# Side-chain chemistry at a minibinder interface with a tetratricopeptide repeat protein

A helical surface that mixes hydrocarbon with polar groups poses a double problem: a binder must cover the nonpolar side chains while compensating any polar group that it deprives of water. The target here, a tetratricopeptide repeat protein from Streptomyces, presents such a surface.

The target sequence, possibly a single domain of the protein, is: MSNLAGAYLAMGDLGQAIPLYERTLADSERVLGADHPDTLLSRNNLAGAYAQAGRIDDAITLLEQLVTDFERVLGPEHPHTLSARHNLALWREKAGDTAVHQPTD

The starting minibinder, of 76 residues, is: SDFPFELLEIPVDEDDLPSYVFGNINNAINDEGYYVKDLEKKKKEEGMDEEEAEKLIEEAGKKVKERIDELLKKIQ

All structures and effects on binding are estimates from structure prediction, not measurements.

The starting binder lays an extended N-terminal loop across the target from Trp91 to Asp38. Its first helix runs past target Val31, Thr24 and Tyr21, and its second reaches target Leu20. Each trial makes substitutions in the best binder so far, called the reference, and they are carried forward only where stated.

## The first helix and its surroundings

With proline 18 to lysine and valine 36 to isoleucine applied in trial 1, predicted binding is reduced. Binder Pro18 rests against target Val31 in the reference, whereas Val36 has no regular partner. The variant cannot be placed reliably, so the contacts do not reveal which substitution is responsible.

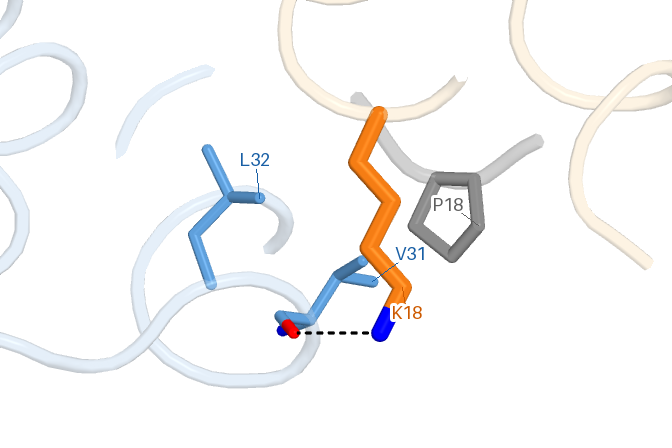
Proline 18 to lysine beside target Val31 and Leu32, with the old side chain gray, the new one orange and target residues blue. Dashes in these pictures mark polar contacts in a single prediction; the description keeps to bonds found in a majority of the models.

For trial 2, which changes leucine 7 to methionine, proline 18 to valine and serine 19 to glutamine, the computed binding outlook is negative. The original residues meet target Asn45, Val31 and Asp38, respectively, the last through a hydrogen bond. Glutamine may be too long to preserve that bond, but there is no dependable structure to confirm this.

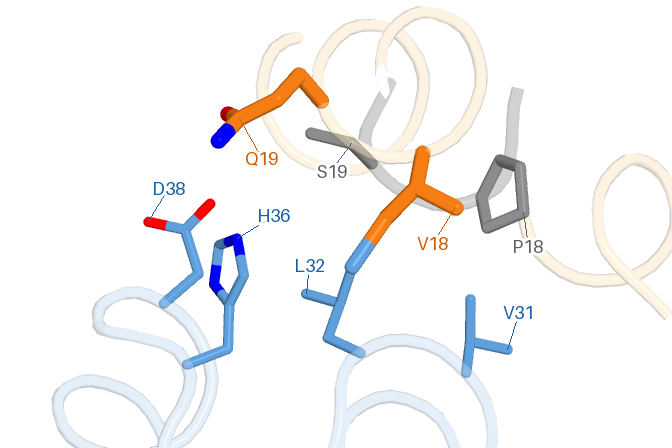
Serine 19 to glutamine and proline 18 to valine, with target Val31, Leu32, His36 and Asp38.

In trial 3, the binder with phenylalanine 22 to leucine and isoleucine 57 to leucine is predicted to underperform the reference. Binder Phe22 spreads over target Asp27, Ser28, Val31 and Leu32, while Ile57 meets target Ala10. Leucine plausibly covers less of that broad patch than the ring does, although the variant's placement is uncertain and neither substitution is isolated.

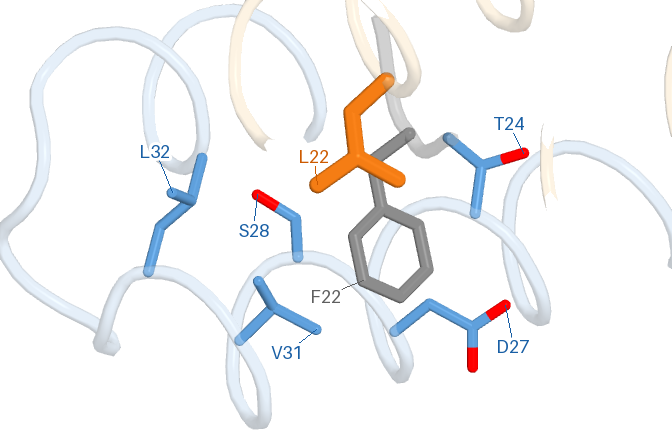
Phenylalanine 22 to leucine among target Thr24, Asp27, Ser28, Val31 and Leu32.

With glycine 33 to valine, lysine 37 to leucine and leucine 17 to lysine applied in trial 4, predicted binding is greatly enhanced. Gly33 only grazes target Met11, whereas Val33 settles against target Leu14 and Tyr21. Leu37 reaches target Gln52, where the lysine had no lasting contact, and position 17 stays off the interface. The binder also shifts, bringing its Ile29, Val36 and Glu54 against target Ala17, Leu14 and Met11, respectively. Fuller burial of nonpolar surface is a likely explanation, though the credit belongs to the set. All three substitutions enter the new reference.

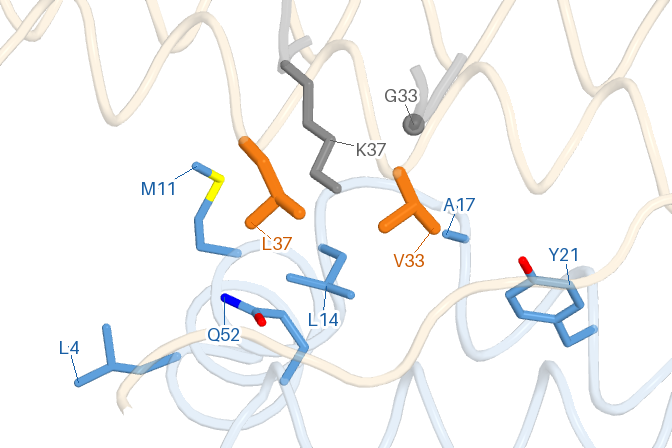
Glycine 33 to valine and lysine 37 to leucine, with target Met11, Leu14, Tyr21 and Gln52.

## The second helix and the extended loop

For glutamate 9 to aspartate and leucine 72 to phenylalanine, in trial 5, the modelled outlook is unfavorable. Either acid only brushes target Leu41. Phe72 lies against target Arg23 and Asp27, extending the leucine's marginal contact, and binder Glu6 gains a hydrogen bond to target Ser83, while binder Glu54 leaves target Met11. These contacts do not readily explain the decline.

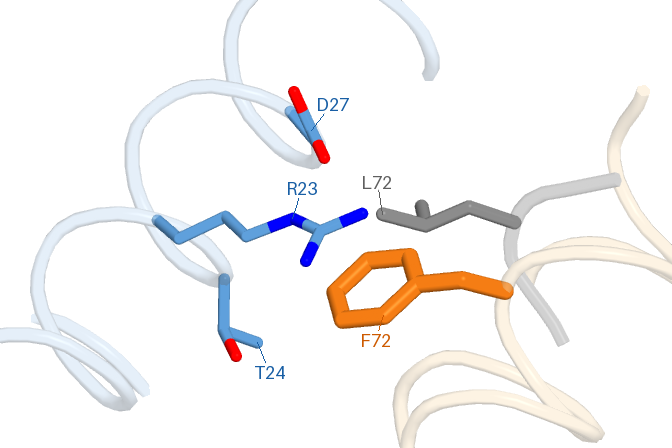
Leucine 72 to phenylalanine near target Arg23, Thr24 and Asp27.

The binder of trial 6, with aspartate 2 to serine, valine 64 to threonine and lysine 65 to glutamate, is expected to roughly match the reference. Thr64 and Glu65 sit more firmly on target Leu20, and binder Glu32 gains a hydrogen bond to the backbone of target Gln16. Position 2 loses its faint contacts, and binder Glu54 leaves target Met11. Gains and losses may cancel, and the reference stands.

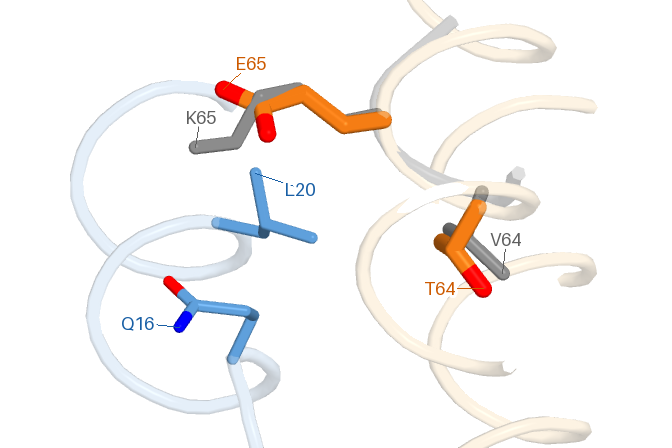
Lysine 65 to glutamate and valine 64 to threonine beside target Gln16 and Leu20.

With leucine 8 to threonine and proline 11 to arginine in trial 7, predicted binding falls sharply. Binder Leu8 nestles among target Leu41, Asn44 and His80, its backbone hydrogen-bonded to target Asn45, while Pro11 skims the surface. No trustworthy complex emerges for the variant. Threonine may underfill the leucine's site, and removing proline may loosen the loop.

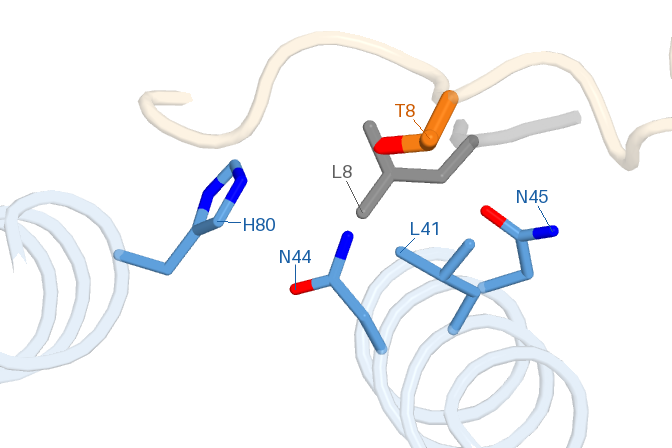
Leucine 8 to threonine among target Leu41, Asn44, Asn45 and His80.

## The loop and the adjoining helix

For aspartate 16 to asparagine and proline 18 to lysine, in trial 8, the predicted binding outlook is positive. Position 16 has no stable contact in either form. Pro18 only grazes target Val31 and Leu32 in this reference, whereas Lys18 lies against both, presumably through its methylene chain. Binder Val64 also closes on target Leu20, as Glu54 leaves target Met11. The same lysine accompanies a decline in trial 1, suggesting that its companion substitution or the background matters. Both changes pass into the new reference.

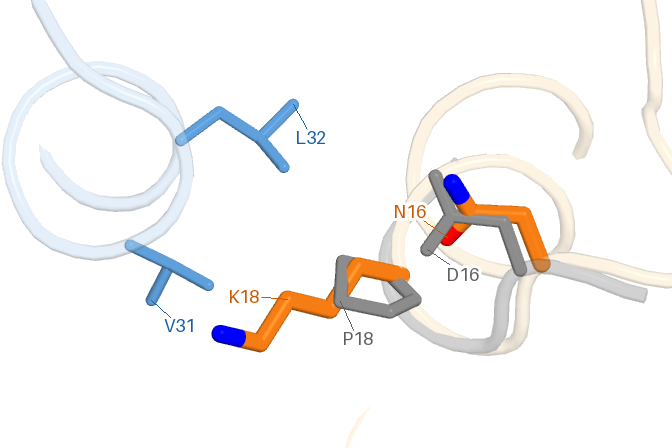
Proline 18 to lysine and aspartate 16 to asparagine, with target Val31 and Leu32.

In trial 9, the binder with aspartate 2 to proline and isoleucine 25 to leucine is predicted to fall far short of the reference. Leu25 still meets target Thr24, but position 2 loses its slight contact with target Lys94. The binder moves, drawing its Phe3 off target Ile56 and Lys94 and bringing its Glu40 near target Asp13. Lost packing and repulsion between the acids could both contribute.

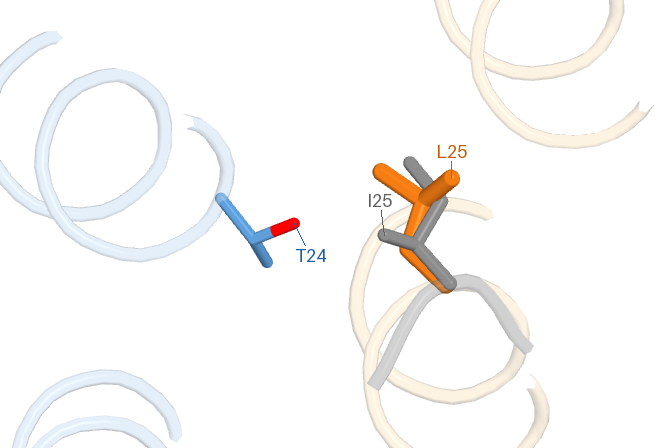
Isoleucine 25 to leucine beside target Thr24.

With phenylalanine 5 to proline and proline 11 to leucine in trial 10, modelled binding is greatly reduced. Phe5 covers target Gly48 and Trp91, and Pro11 brushes target Leu41, but neither replacement holds a contact. The binder shifts, and its Phe3 leaves target Ile56, Trp91 and Lys94. The two rings may therefore secure this end of the loop together.

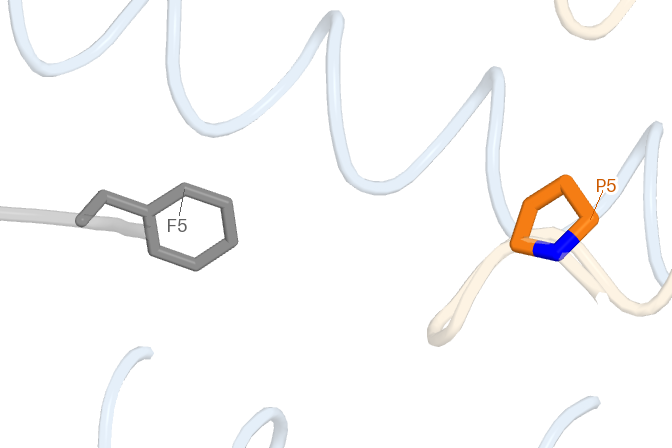
Phenylalanine 5 to proline, with the old binder overlaid on the new pose and no target residue near enough to draw.

For asparagine 30 to valine and isoleucine 75 to valine, in trial 11, the computed outlook is strongly negative. Binder Asn30 hydrogen-bonds to target Tyr21 and Asn45, whereas Ile75 scarcely reaches target Val31. The variant's position is unresolved, but a valine side chain cannot form hydrogen bonds, making position 30 the likelier cause.

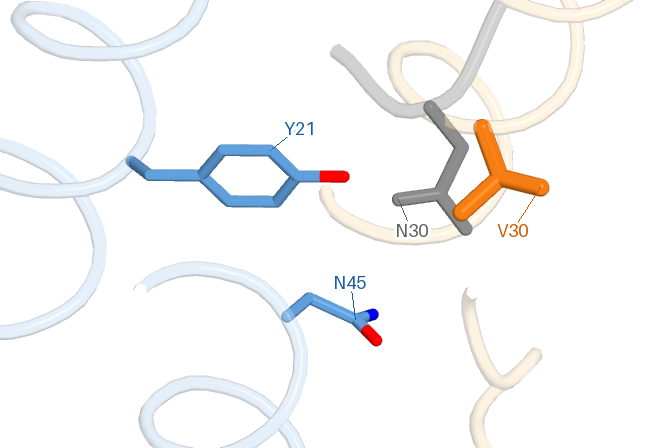
Asparagine 30 to valine near target Tyr21 and Asn45.

The binder of trial 12, with serine 1 to phenylalanine, leucine 8 to methionine and lysine 43 to glutamate, is expected to bind less well than the reference. Met8 retains the leucine's partners and its backbone bond to target Asn45. Position 1 loses only a glancing contact with target Met11, and position 43 remains uninvolved. The contacts leave this decline unexplained.

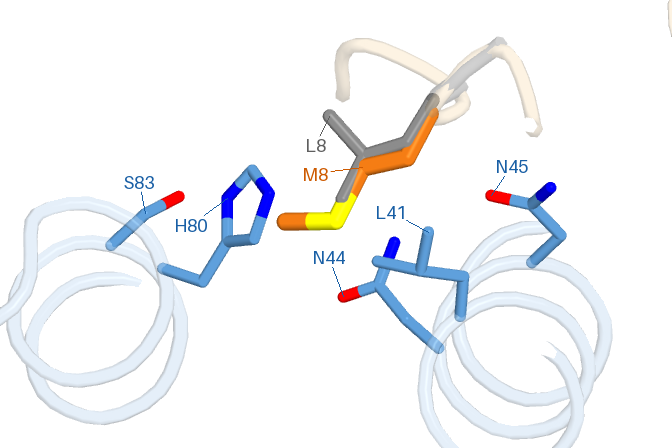
Leucine 8 to methionine among target Leu41, Asn44, Asn45, His80 and Ser83.

With lysine 18 to valine, isoleucine 25 to threonine and leucine 37 to tyrosine in trial 13, predicted binding drops steeply. In the reference, Lys18 covers target Val31 and Leu32, Ile25 meets target Thr24, and Leu37 now only skirts target Leu14 and Gln52. Shortening the first two may sacrifice nonpolar contact, though the variant yields no credible arrangement to inspect.

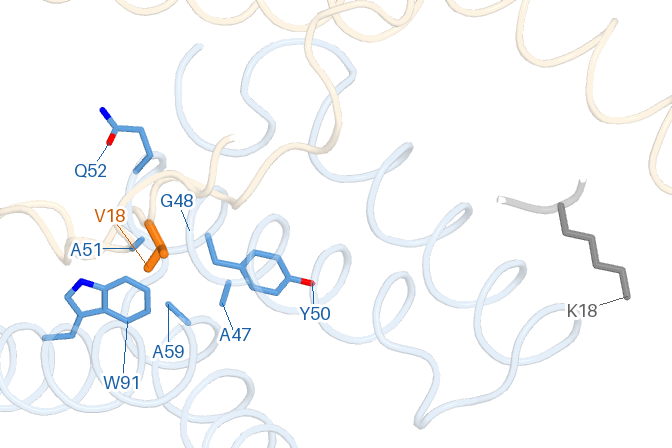
Lysine 18 to valine, with the variant overlaid on the earlier pose and target Gly48, Ala51, Gln52 and Trp91 among the residues drawn.

For aspartate 2 to lysine, phenylalanine 3 to tyrosine and leucine 37 to phenylalanine, in trial 14, the predicted outlook is much poorer. Binder Phe3 lies among target Ile56, Trp91 and Lys94, while the other two positions are peripheral. The added hydroxyl might be costly to bury, or Lys2 might repel target Lys94. Without a reliable placement, both ideas remain conjecture.

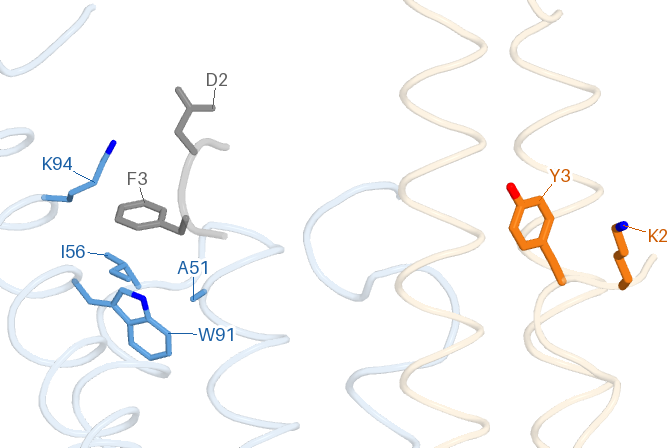
Phenylalanine 3 to tyrosine and aspartate 2 to lysine, overlaid on the earlier pose, with target Ala51, Ile56, Trp91 and Lys94.

## The face formed by both helices

In trial 15, the binder with leucine 7 to alanine, phenylalanine 22 to histidine and lysine 65 to arginine is predicted to trail the reference by far. Ala7 keeps little of the contact with target Asn45. His22 hydrogen-bonds to target Ser28 and the backbone of target Asp38, but gives up target Asp27 and Val31. Arg65 exchanges packing against target Leu20 for a hydrogen bond to target Gln16. Binder Lys18 and Val64 also leave target Leu32 and Leu20, respectively. The new bonds apparently fail to repay the lost packing.

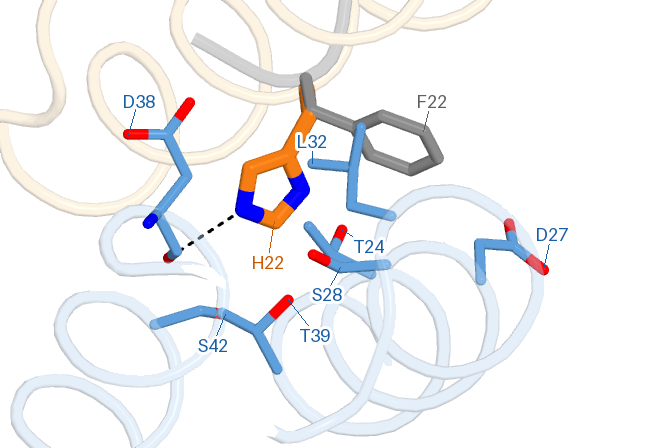
Phenylalanine 22 to histidine among target Thr24, Asp27, Ser28, Leu32 and Asp38.

With phenylalanine 22 to isoleucine, leucine 37 to tyrosine and lysine 65 to proline in trial 16, computed binding is far weaker. Ile22 retains only target Asp27 and Ser28, and Tyr37 merely brushes target Gln52. Pro65 loses target Leu20 and may distort its own helix. As the binder shifts, its Pro4 and Phe5 find new partners, but its Phe3 leaves target Ile56, Trp91 and Lys94, so the cost probably has several sources.

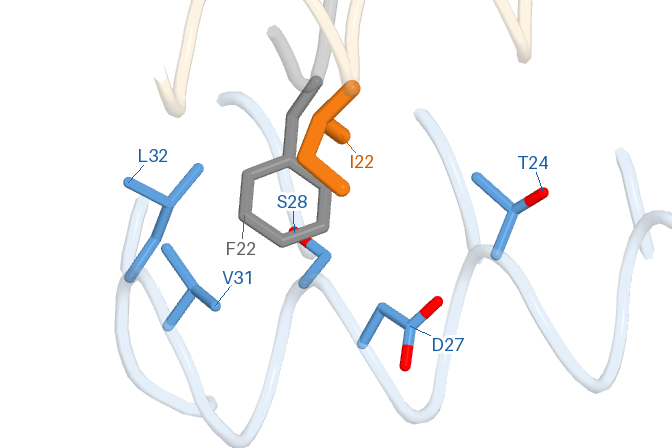
Phenylalanine 22 to isoleucine with target Thr24, Asp27, Ser28, Val31 and Leu32.

For asparagine 26 to aspartate and isoleucine 68 to alanine, in trial 17, the modelled outlook is strongly unfavorable. In the reference, binder Asn26 hydrogen-bonds to target Asn45, and Ile68 rests on target Leu20. Aspartate introduces charge and removes a hydrogen-bond donor, while alanine removes nonpolar bulk. Either could matter, and the variant's geometry is too uncertain to distinguish them.

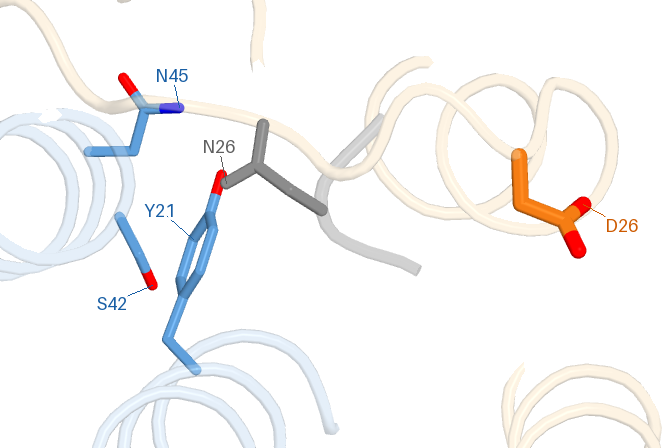
Asparagine 26 to aspartate, overlaid on the earlier pose, with target Tyr21, Ser42 and Asn45.

The binder of trial 18, with lysine 18 to serine and lysine 65 to leucine, is predicted to underperform the reference by a wide margin. Ser18 hardly reaches target Val31 and Leu32. Leu65 stays on target Leu20, but binder Val64 leaves it. New backbone hydrogen bonds link binder Pro4 with target Trp91 and binder Asn30 with target Tyr21, yet they seem not to offset the thinner packing.

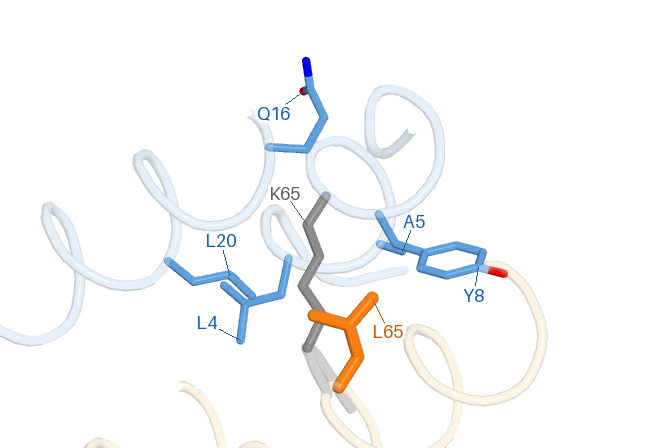
Lysine 65 to leucine with target Leu4, Ala5, Tyr8, Gln16 and Leu20.

With leucine 7 to histidine and valine 36 to glutamine in trial 19, predicted binding is greatly diminished. His7 remains against target Asn45, and Gln36 keeps target Leu14 while adding a hydrogen bond to its backbone. Binder Asn30, however, loses its bond to target Asn45. That loss, together with the cost of stripping water from more polar side chains, may account for the result.

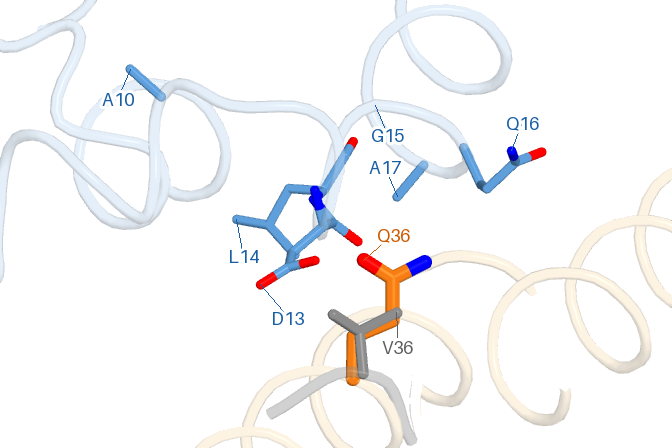
Valine 36 to glutamine near target Asp13, Leu14, Gly15 and Ala17.

## The interface as a whole

The best design is that of trial 8, which has a confidently modelled interface and is predicted to bind far better than the start. It carries aspartate 16 to asparagine, leucine 17 to lysine, proline 18 to lysine, glycine 33 to valine and lysine 37 to leucine.

Its sequence is: SDFPFELLEIPVDEDNKKSYVFGNINNAINDEVYYVLDLEKKKKEEGMDEEEAEKLIEEAGKKVKERIDELLKKIQ

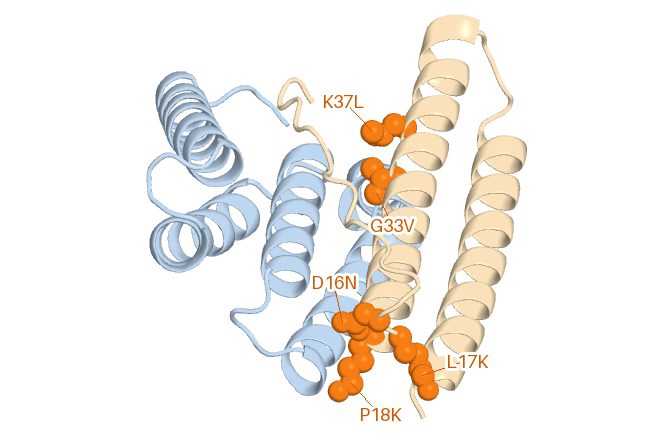
The final complex, with the target pale blue, the binder pale orange and side chains that differ from the start as orange spheres.

Because every trial combines substitutions, preferences at single positions remain inferences. In the binder's loop, the predictions favor phenylalanines at 3 and 5 around target Trp91, and leucines at 7 and 8 beside target Asn45 and Leu41. Binder Ile10 extends this contact but is untested.

Along the first helix, they favor a long side chain at 18 and a broad nonpolar ring at 22 over target Val31 and Leu32. Neutral amides at 26 and 30 supply hydrogen bonds to target Asn45, and aliphatic residues at 25, 29, 33 and 36 cover the target from Thr24 to Leu14. On the second helix, binder Val64, Lys65 and Ile68 surround target Leu20, with threonine and glutamate apparently tolerated at the first two.

The predictions disfavor shortening the main packing side chains, introducing proline at contact positions, bringing an acid near target Asp13, and trading nonpolar contact for extra hydrogen bonds. What they favor overall is continuous nonpolar coverage that leaves the hydrogen bonds around target Asn45 intact.